Student: One phenylalanine, at the end of a target helix, lies against neighbouring strands of a 64-residue minibinder. The target is Parkinson disease 7 domain-containing protein 1-like, from Euteleostomi.

Target: MTSKPTCLIVASAASAGVSARSFHQCFHLCSSVFNLQTATPGGKPIDFAGVDDSTARWVQEFSVKPYANPAKLESIDGARYQALLIPDCPGALNDLAHSGSLARILSHFISHQSEDLCFSDSSGFNP

Starting binder: MRIRISENFEELARFAIELAKEVPGLPPKDRAVLFVRTPDGRTEVFLIYEDEDGEVRVERFVLR

In silico complex, binder last:
Amino acid sequence: MTSKPTCLIVASAASAGVSARSFHQCFHLCSSVFNLQTATPGGKPIDFAGVDDSTARWVQEFSVKPYANPAKLESIDGARYQALLIPDCPGALNDLAHSGSLARILSHFISHQSEDLCFSDSSGFNP
Amino acid sequence: MRIRISENFEELARFAIELAKEVPGLPPKDRAVLFVRTPDGRTEVFLIYEDEDGEVRVERFVLR
């Protein structure tokens, strides 16, 4: 009965930032399939790193959209989301890697039992 | 290919952040991870990256 499922984009709030190229590619890919929401530690704004001619206009256009105001990662209930996206964030080792909030969200997607990711021969995500 | 998932809750976040680095042979550039819950309760994991030719690639992994 509902429209598109919702994907949470989790990004680093550390000063090293979020790859503009990775974020743009993922945002574009996922927006056709999912409604998108953004979250960062503390709800702090996303700082894009590596902005160049190929991403500059998109970054400017993104800055005025609701997605530019992330939710507080600490307030997210992972059970409400059908997808979780983590773009390449040079700053992630400084904050996201140590986040209990991110680990809690991930526990809705990943078993903490001894399991392995197994390679699939098919491309699974159909844009 | 198989990537071992950490058994420790405290390591889940680091595991997710570093997941793309566990794939051998890929350039370490602009790699992202997407987790998708399927209707039957399984989770599919996708690695999103740019190949050597600048094409965006999506590779699927399945949790066992």

Tutor: That is Phe109. Every structure and outcome here is computed, with no assay behind it. Replaced residues are the binder's, and those they touch are the target's. Each candidate faces its parent, the best design so far.

Student: Leu34 touches Cys30, Leu85 and Phe125; Ile48 touches Cys26 and Leu29. Does L34Y with I48L bind worse?

Tutor: Yes, it is predicted to. Leu48 keeps both partners, while Tyr34 trades Phe125 for target Phe34. The ring may fit poorly, though neither replacement is isolated.

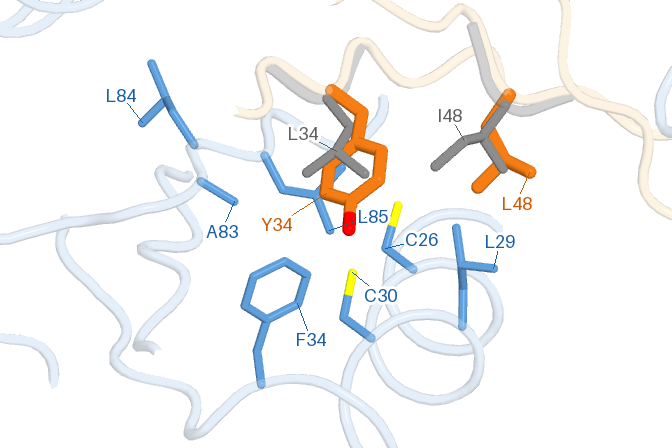
L34Y and I48L near Cys26, Leu29, Cys30 and Leu85, with old side chains gray, new ones orange and target residues blue. Throughout, dashed lines are the polar contacts of just the one model drawn; the text counts only contacts that most of the models share.

Student: Phe35 rests against Leu84, Leu106, Phe109 and Ile110; Arg37 against Gln82 and Phe109. How do F35R and R37N affect binding?

Tutor: Negatively, in the prediction. Both keep their backbone hydrogen bonds, but Arg35 stops packing against Leu84 and Ile110. Charge probably suits this greasy patch badly.

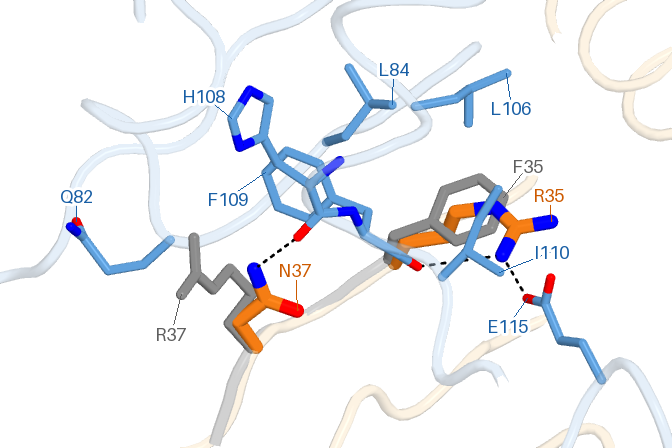
F35R and R37N near Gln82, Leu84 and Phe109.

Student: Phe9 touches Ala103 and Arg104. Is F9R, with R37S beside Gln82 and Phe109, likely to hurt?

Tutor: No, the interaction probably stays the same. Arg9 meets Ser107 instead, and Ser37 leaves Phe109 but keeps its backbone bond to Gln82. Neither original side chain seems essential.

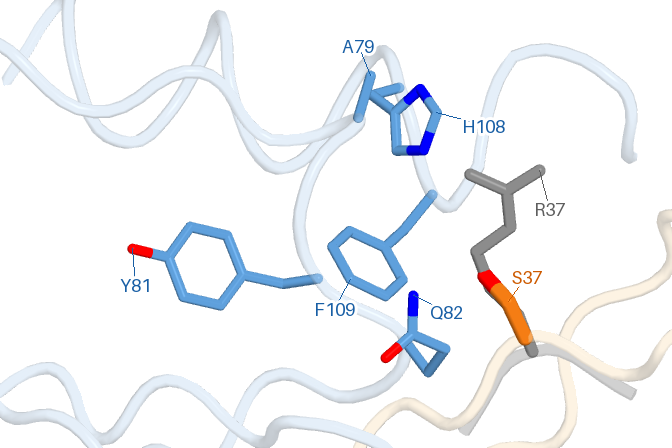
R37S near Gln82 and Phe109.

Student: Met1 contacts Phe119; Leu12 contacts Ala103, Leu106, Ser107 and Ile110. Do M1Y and L12F destabilize the association?

Tutor: Yes, the modelled association is less stable. Tyr1 keeps Phe119, but Phe12 retains only Leu106 and Ile110, perhaps seating the binder's helix less well.

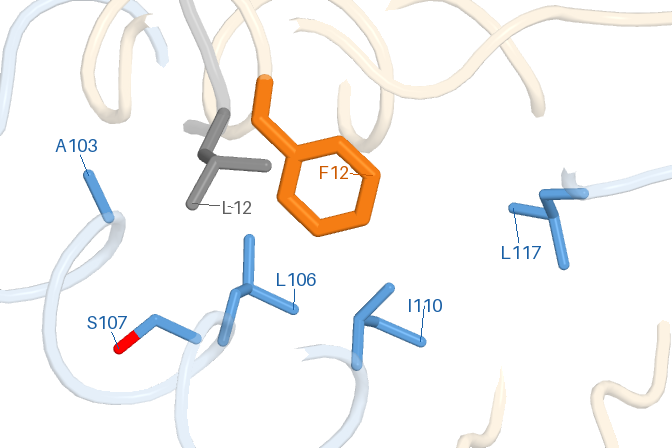
L12F near Leu106, Ser107 and Ile110.

Student: Glu18 touches Leu93, and Lys29 grazes Asp88. Do E18N and K29R raise, lower or preserve binding?

Tutor: They preserve predicted binding. Asn18 only brushes Leu93, and Arg29 stays marginal, so both positions look peripheral.

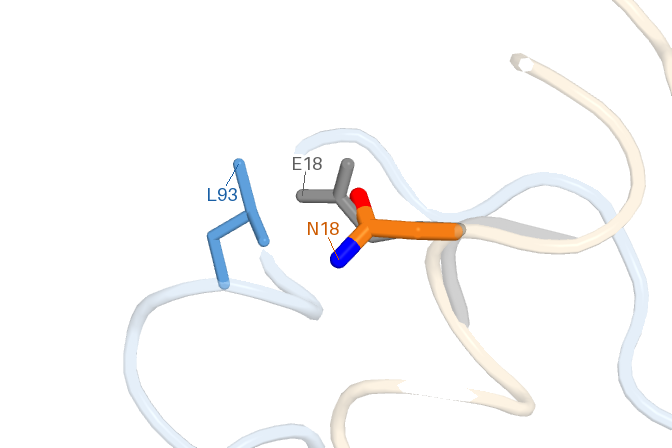
E18N near Leu93.

Student: Leu34 and Phe35 pack on either side of the target strand carrying Leu84 and Leu85. How does L34N with F35M compare?

Tutor: It probably underperforms the parent by far. Met35 keeps phenylalanine's partners, whereas Asn34 loses Cys30 and Phe125. That suggests position 34 needs hydrophobic bulk, though methionine may contribute.

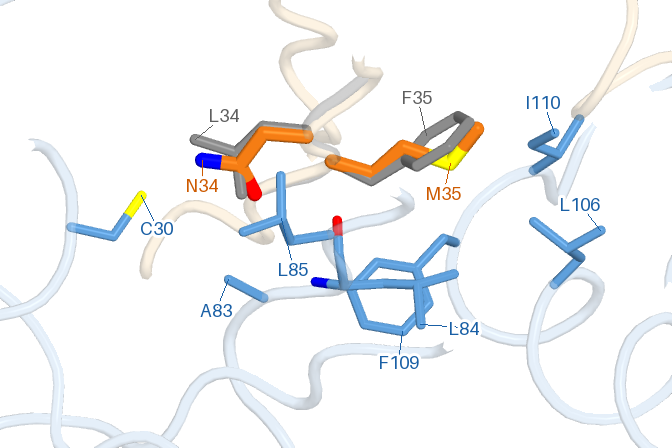
L34N and F35M near Cys30, Leu85 and Phe109.

Student: Ala32 touches Pro87, and Phe35 fills its hydrophobic patch. Is A32S with F35Y worse?

Tutor: Yes, predicted binding is worse. Ser32 gains hydrogen bonds to Ser22 and the Asp88 backbone, but Tyr35 loses Ile110. Its hydroxyl may be awkward among nonpolar neighbours.

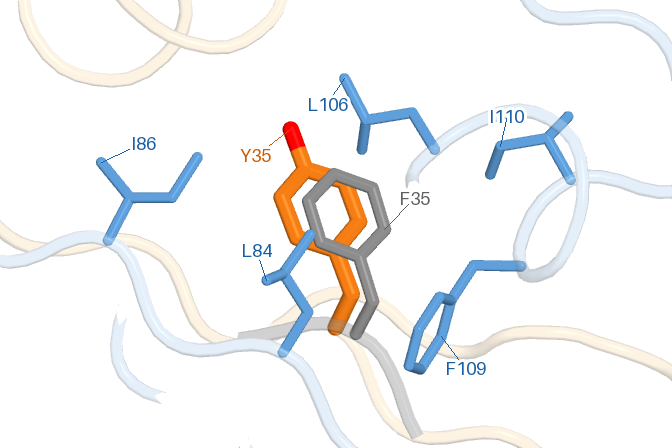
F35Y near Leu84, Phe109 and Ile110.

Student: Val36 touches target Phe34, and Leu63 touches Leu117. What do V36N and L63I do to binding?

Tutor: They improve it in the model, making this the new parent. Ile63 keeps Leu117, Asn36 hydrogen-bonds to Gln82, and binder Arg37 gains a bond to the Tyr81 backbone. These polar links may explain the gain, though isoleucine could share the credit.

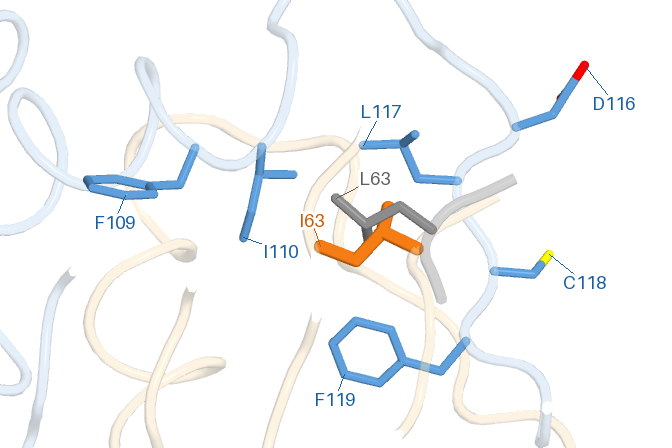
L63I near Leu117 and Phe119.

Student: Lys29 and Glu44 only skim Asp88 and Pro127, respectively. Are K29L and E44R likely to hurt?

Tutor: Yes, they likely do. Leu29 remains marginal. Arg44 lies against Pro127 and bonds to the Asn126 backbone, but binder Asn36 swaps its Gln82 bond for one to that residue's backbone, possibly a poor trade.

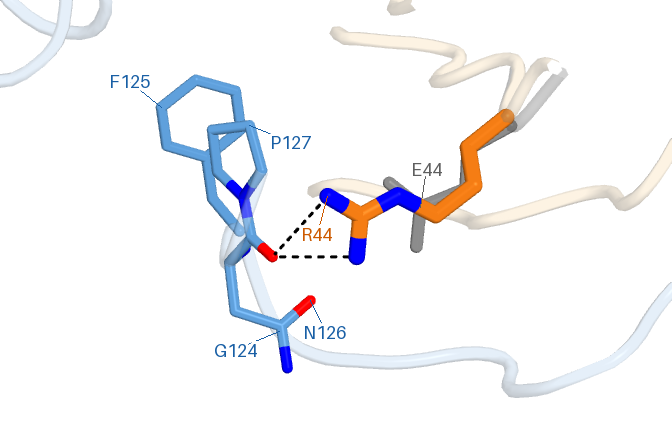
E44R near Asn126 and Pro127.

Student: Ala13 nestles against Ala97, Leu102 and Ala103; Arg31 grazes Ser22, Pro87 and Asp88. Do A13E and R31K destabilize the complex?

Tutor: Yes, greatly, by the prediction. The binder shifts, and Glu13 loses alanine's partners, merely brushing Leu93, although Lys31 gains a backbone bond to Asp88. The niche probably cannot hold a larger, charged side chain.

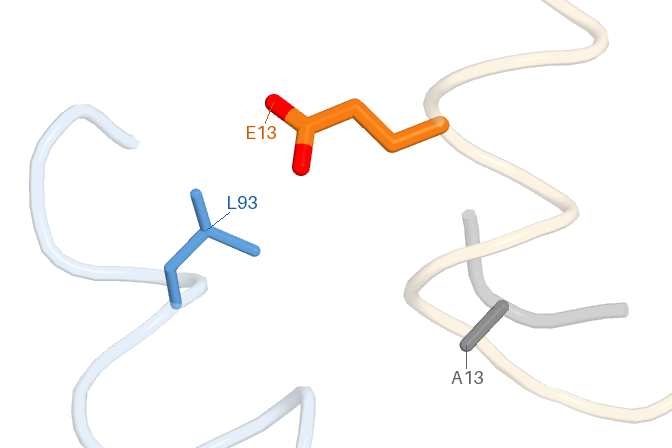
A13E near Leu93, with the old binder laid onto the new pose.

Student: In this parent, Ile3 has no lasting contact and Arg60 grazes Ser122. Which way do I3V and R60N move binding?

Tutor: They lower predicted binding. Val3 touches Phe119 and pairs with the Leu117 backbone, and Asn60 with that of Ser120. These gains leave the decline unexplained.

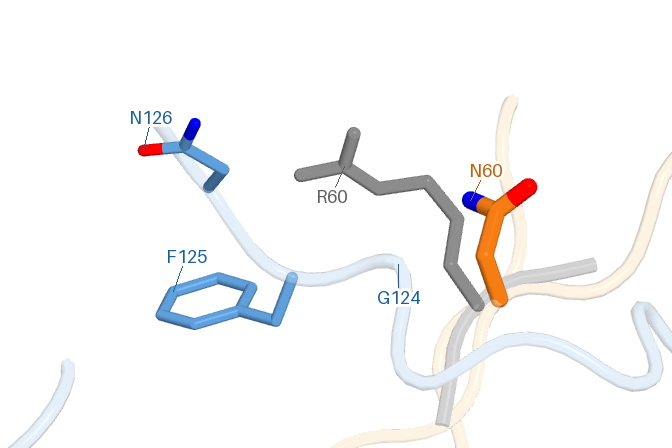
R60N near Gly124, Phe125 and Asn126.

Student: Phe15 touches Ile110, while Leu19 has no persistent partner here. How do F15L and L19Q fare?

Tutor: They probably fall far below the parent. Neither new residue holds a contact, and binder Ile5 loses Leu117. The originals may brace the binder's helix and hydrophobic core.

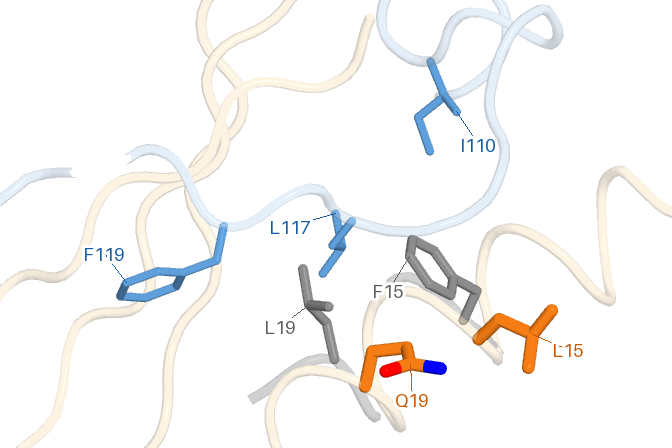
F15L and L19Q near Ile110, Leu117 and Phe119.

Student: Asp30 hydrogen-bonds to Ser19 and Asp88, despite the latter's like charge. Is D30Y worse, paired with F35L in the Leu106 patch?

Tutor: Yes, far worse in the model, and the pose moves. Tyr30 loses both bonds, while Leu35 loses Leu106 and Ile110. Removing the repulsion apparently cannot offset those losses.

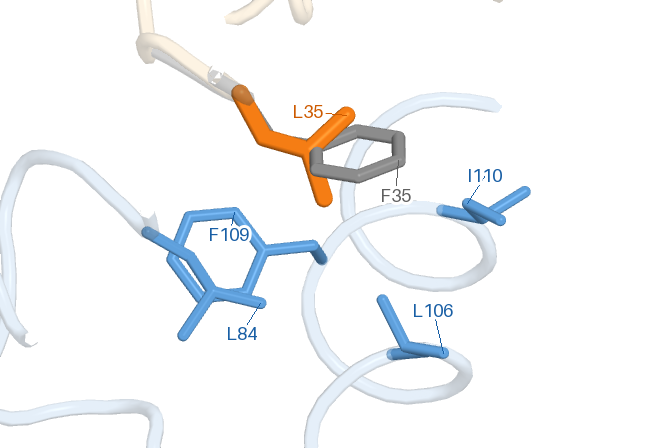
F35L near Leu84, Leu106, Phe109 and Ile110.

Student: Leu12 now touches Ser107 and Ile110; Glu59 has no regular partner. How is binding affected by L12Y and E59R?

Tutor: Positively, by prediction, so this becomes the parent. Tyr12 adds Leu106 and a hydrogen bond to the Ser111 backbone, while Arg59 lies against Phe119. Phenylalanine lacks that hydroxyl, which may explain the earlier contrast, but both rings came with other replacements.

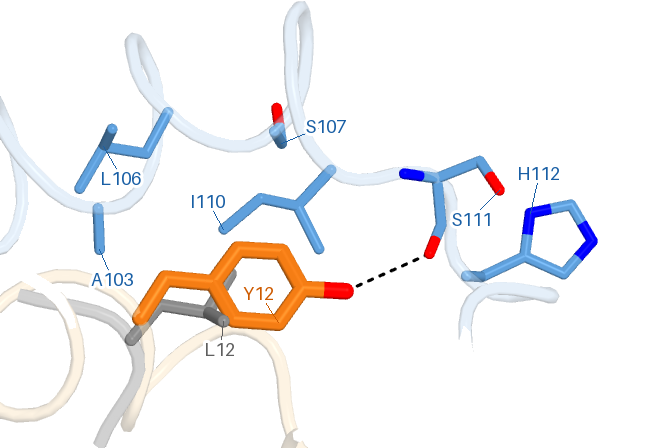
L12Y near Leu106, Ser107, Ile110 and Ser111.

Student: Ile17 contacts Ile86, Ala92, Leu96 and Ala97; Asn36 contacts Gln82 and Pro127. Would I17E with N36V hurt?

Tutor: Yes, likely a great deal. Glu17 loses every partner, and Val36 returns to target Phe34. Valine was tolerated at the start, so charge in this hydrophobic pocket is the likelier culprit.

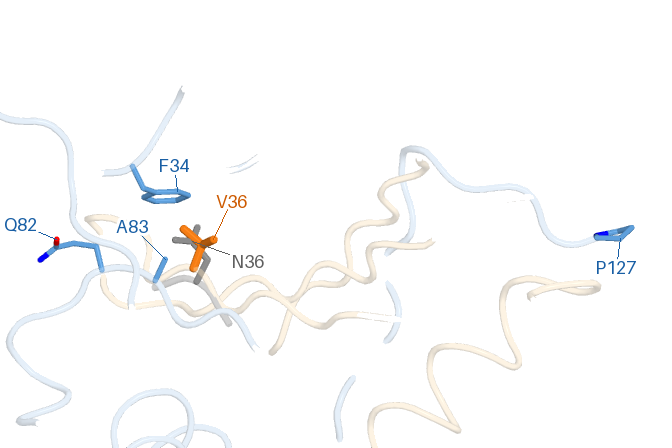
N36V near target Phe34, Gln82 and Pro127.

Student: Ala13 still sits against Ala97, Leu102 and Ala103, and Arg31 grazes Asp88. Do A13E and R31K destabilize this parent?

Tutor: Yes, computed stability drops sharply. Lys31 again bonds to Asp88 through the backbone, while Glu13 only skims Ala92 and Leu93. The gains at binder positions 12 and 59 apparently cannot compensate.

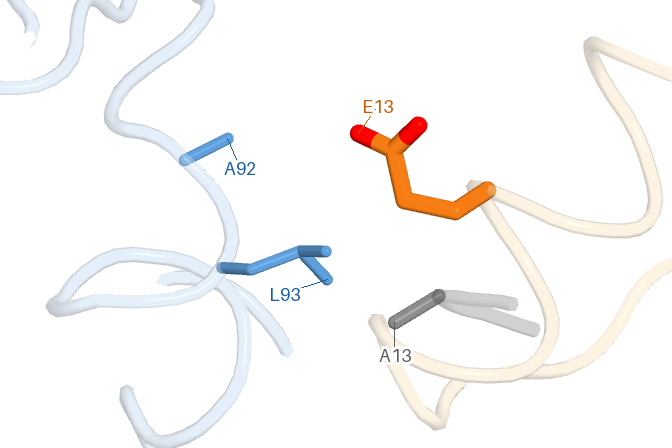
A13E near Ala92 and Leu93, with the old binder laid onto the new pose.

Student: Ile5 touches Ile110, Glu115, Asp116 and Leu117; Glu10 grazes Ala103. Do I5S and E10I raise, lower or preserve binding?

Tutor: They greatly lower predicted binding. Ser5 loses its contacts, including a backbone bond to Glu115, and Ile10 only brushes the stretch from Ala97 to Ala103. Isoleucine at position 5 probably anchors the end of the binder's first strand.

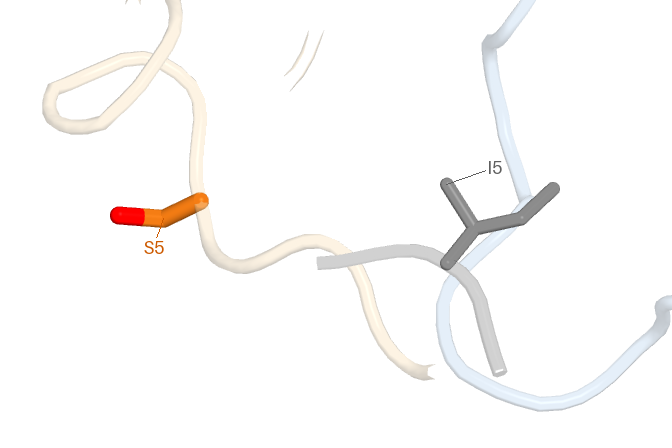
I5S, with the old binder laid onto the new pose and no target residue close enough to draw.

Student: Which design is best overall?

Tutor: The one carrying L12Y, V36N, E59R and L63I, predicted to bind far better than the start, with a confidently modelled interface.

Its sequence: MRIRISENFEEYARFAIELAKEVPGLPPKDRAVLFNRTPDGRTEVFLIYEDEDGEVRVRRFVIR

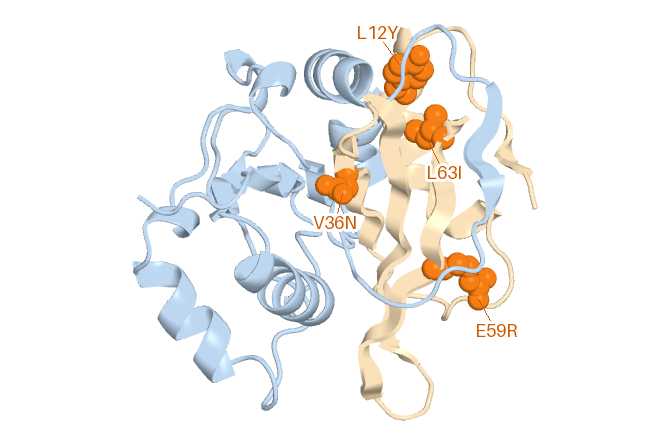
The final complex, with the target pale blue, the binder pale orange and changed side chains as orange spheres.

Student: What does this target want from a binder?

Tutor: The predictions favor strands pairing with the target backbone along Gln82 to Ile86 and Glu115 to Ser120, supported by hydrophobic side chains. On the binder, that means Phe35 against Phe109 and its neighbours, Leu34 against Leu85 and Phe125, Ile17 by Leu96, Ile5 by Leu117, and Phe15 with Leu19 nearby. Position 13 seems to need something small, like alanine.

At the edges, they favor hydrogen bonds from binder Tyr12 to Ser111, Asn36 to Gln82 and Asp30 to Ser19. They disfavor charge at binder positions 13, 17 and 35, and small polar residues at 5 and 34. Since replacements come in pairs, each individual preference remains an inference.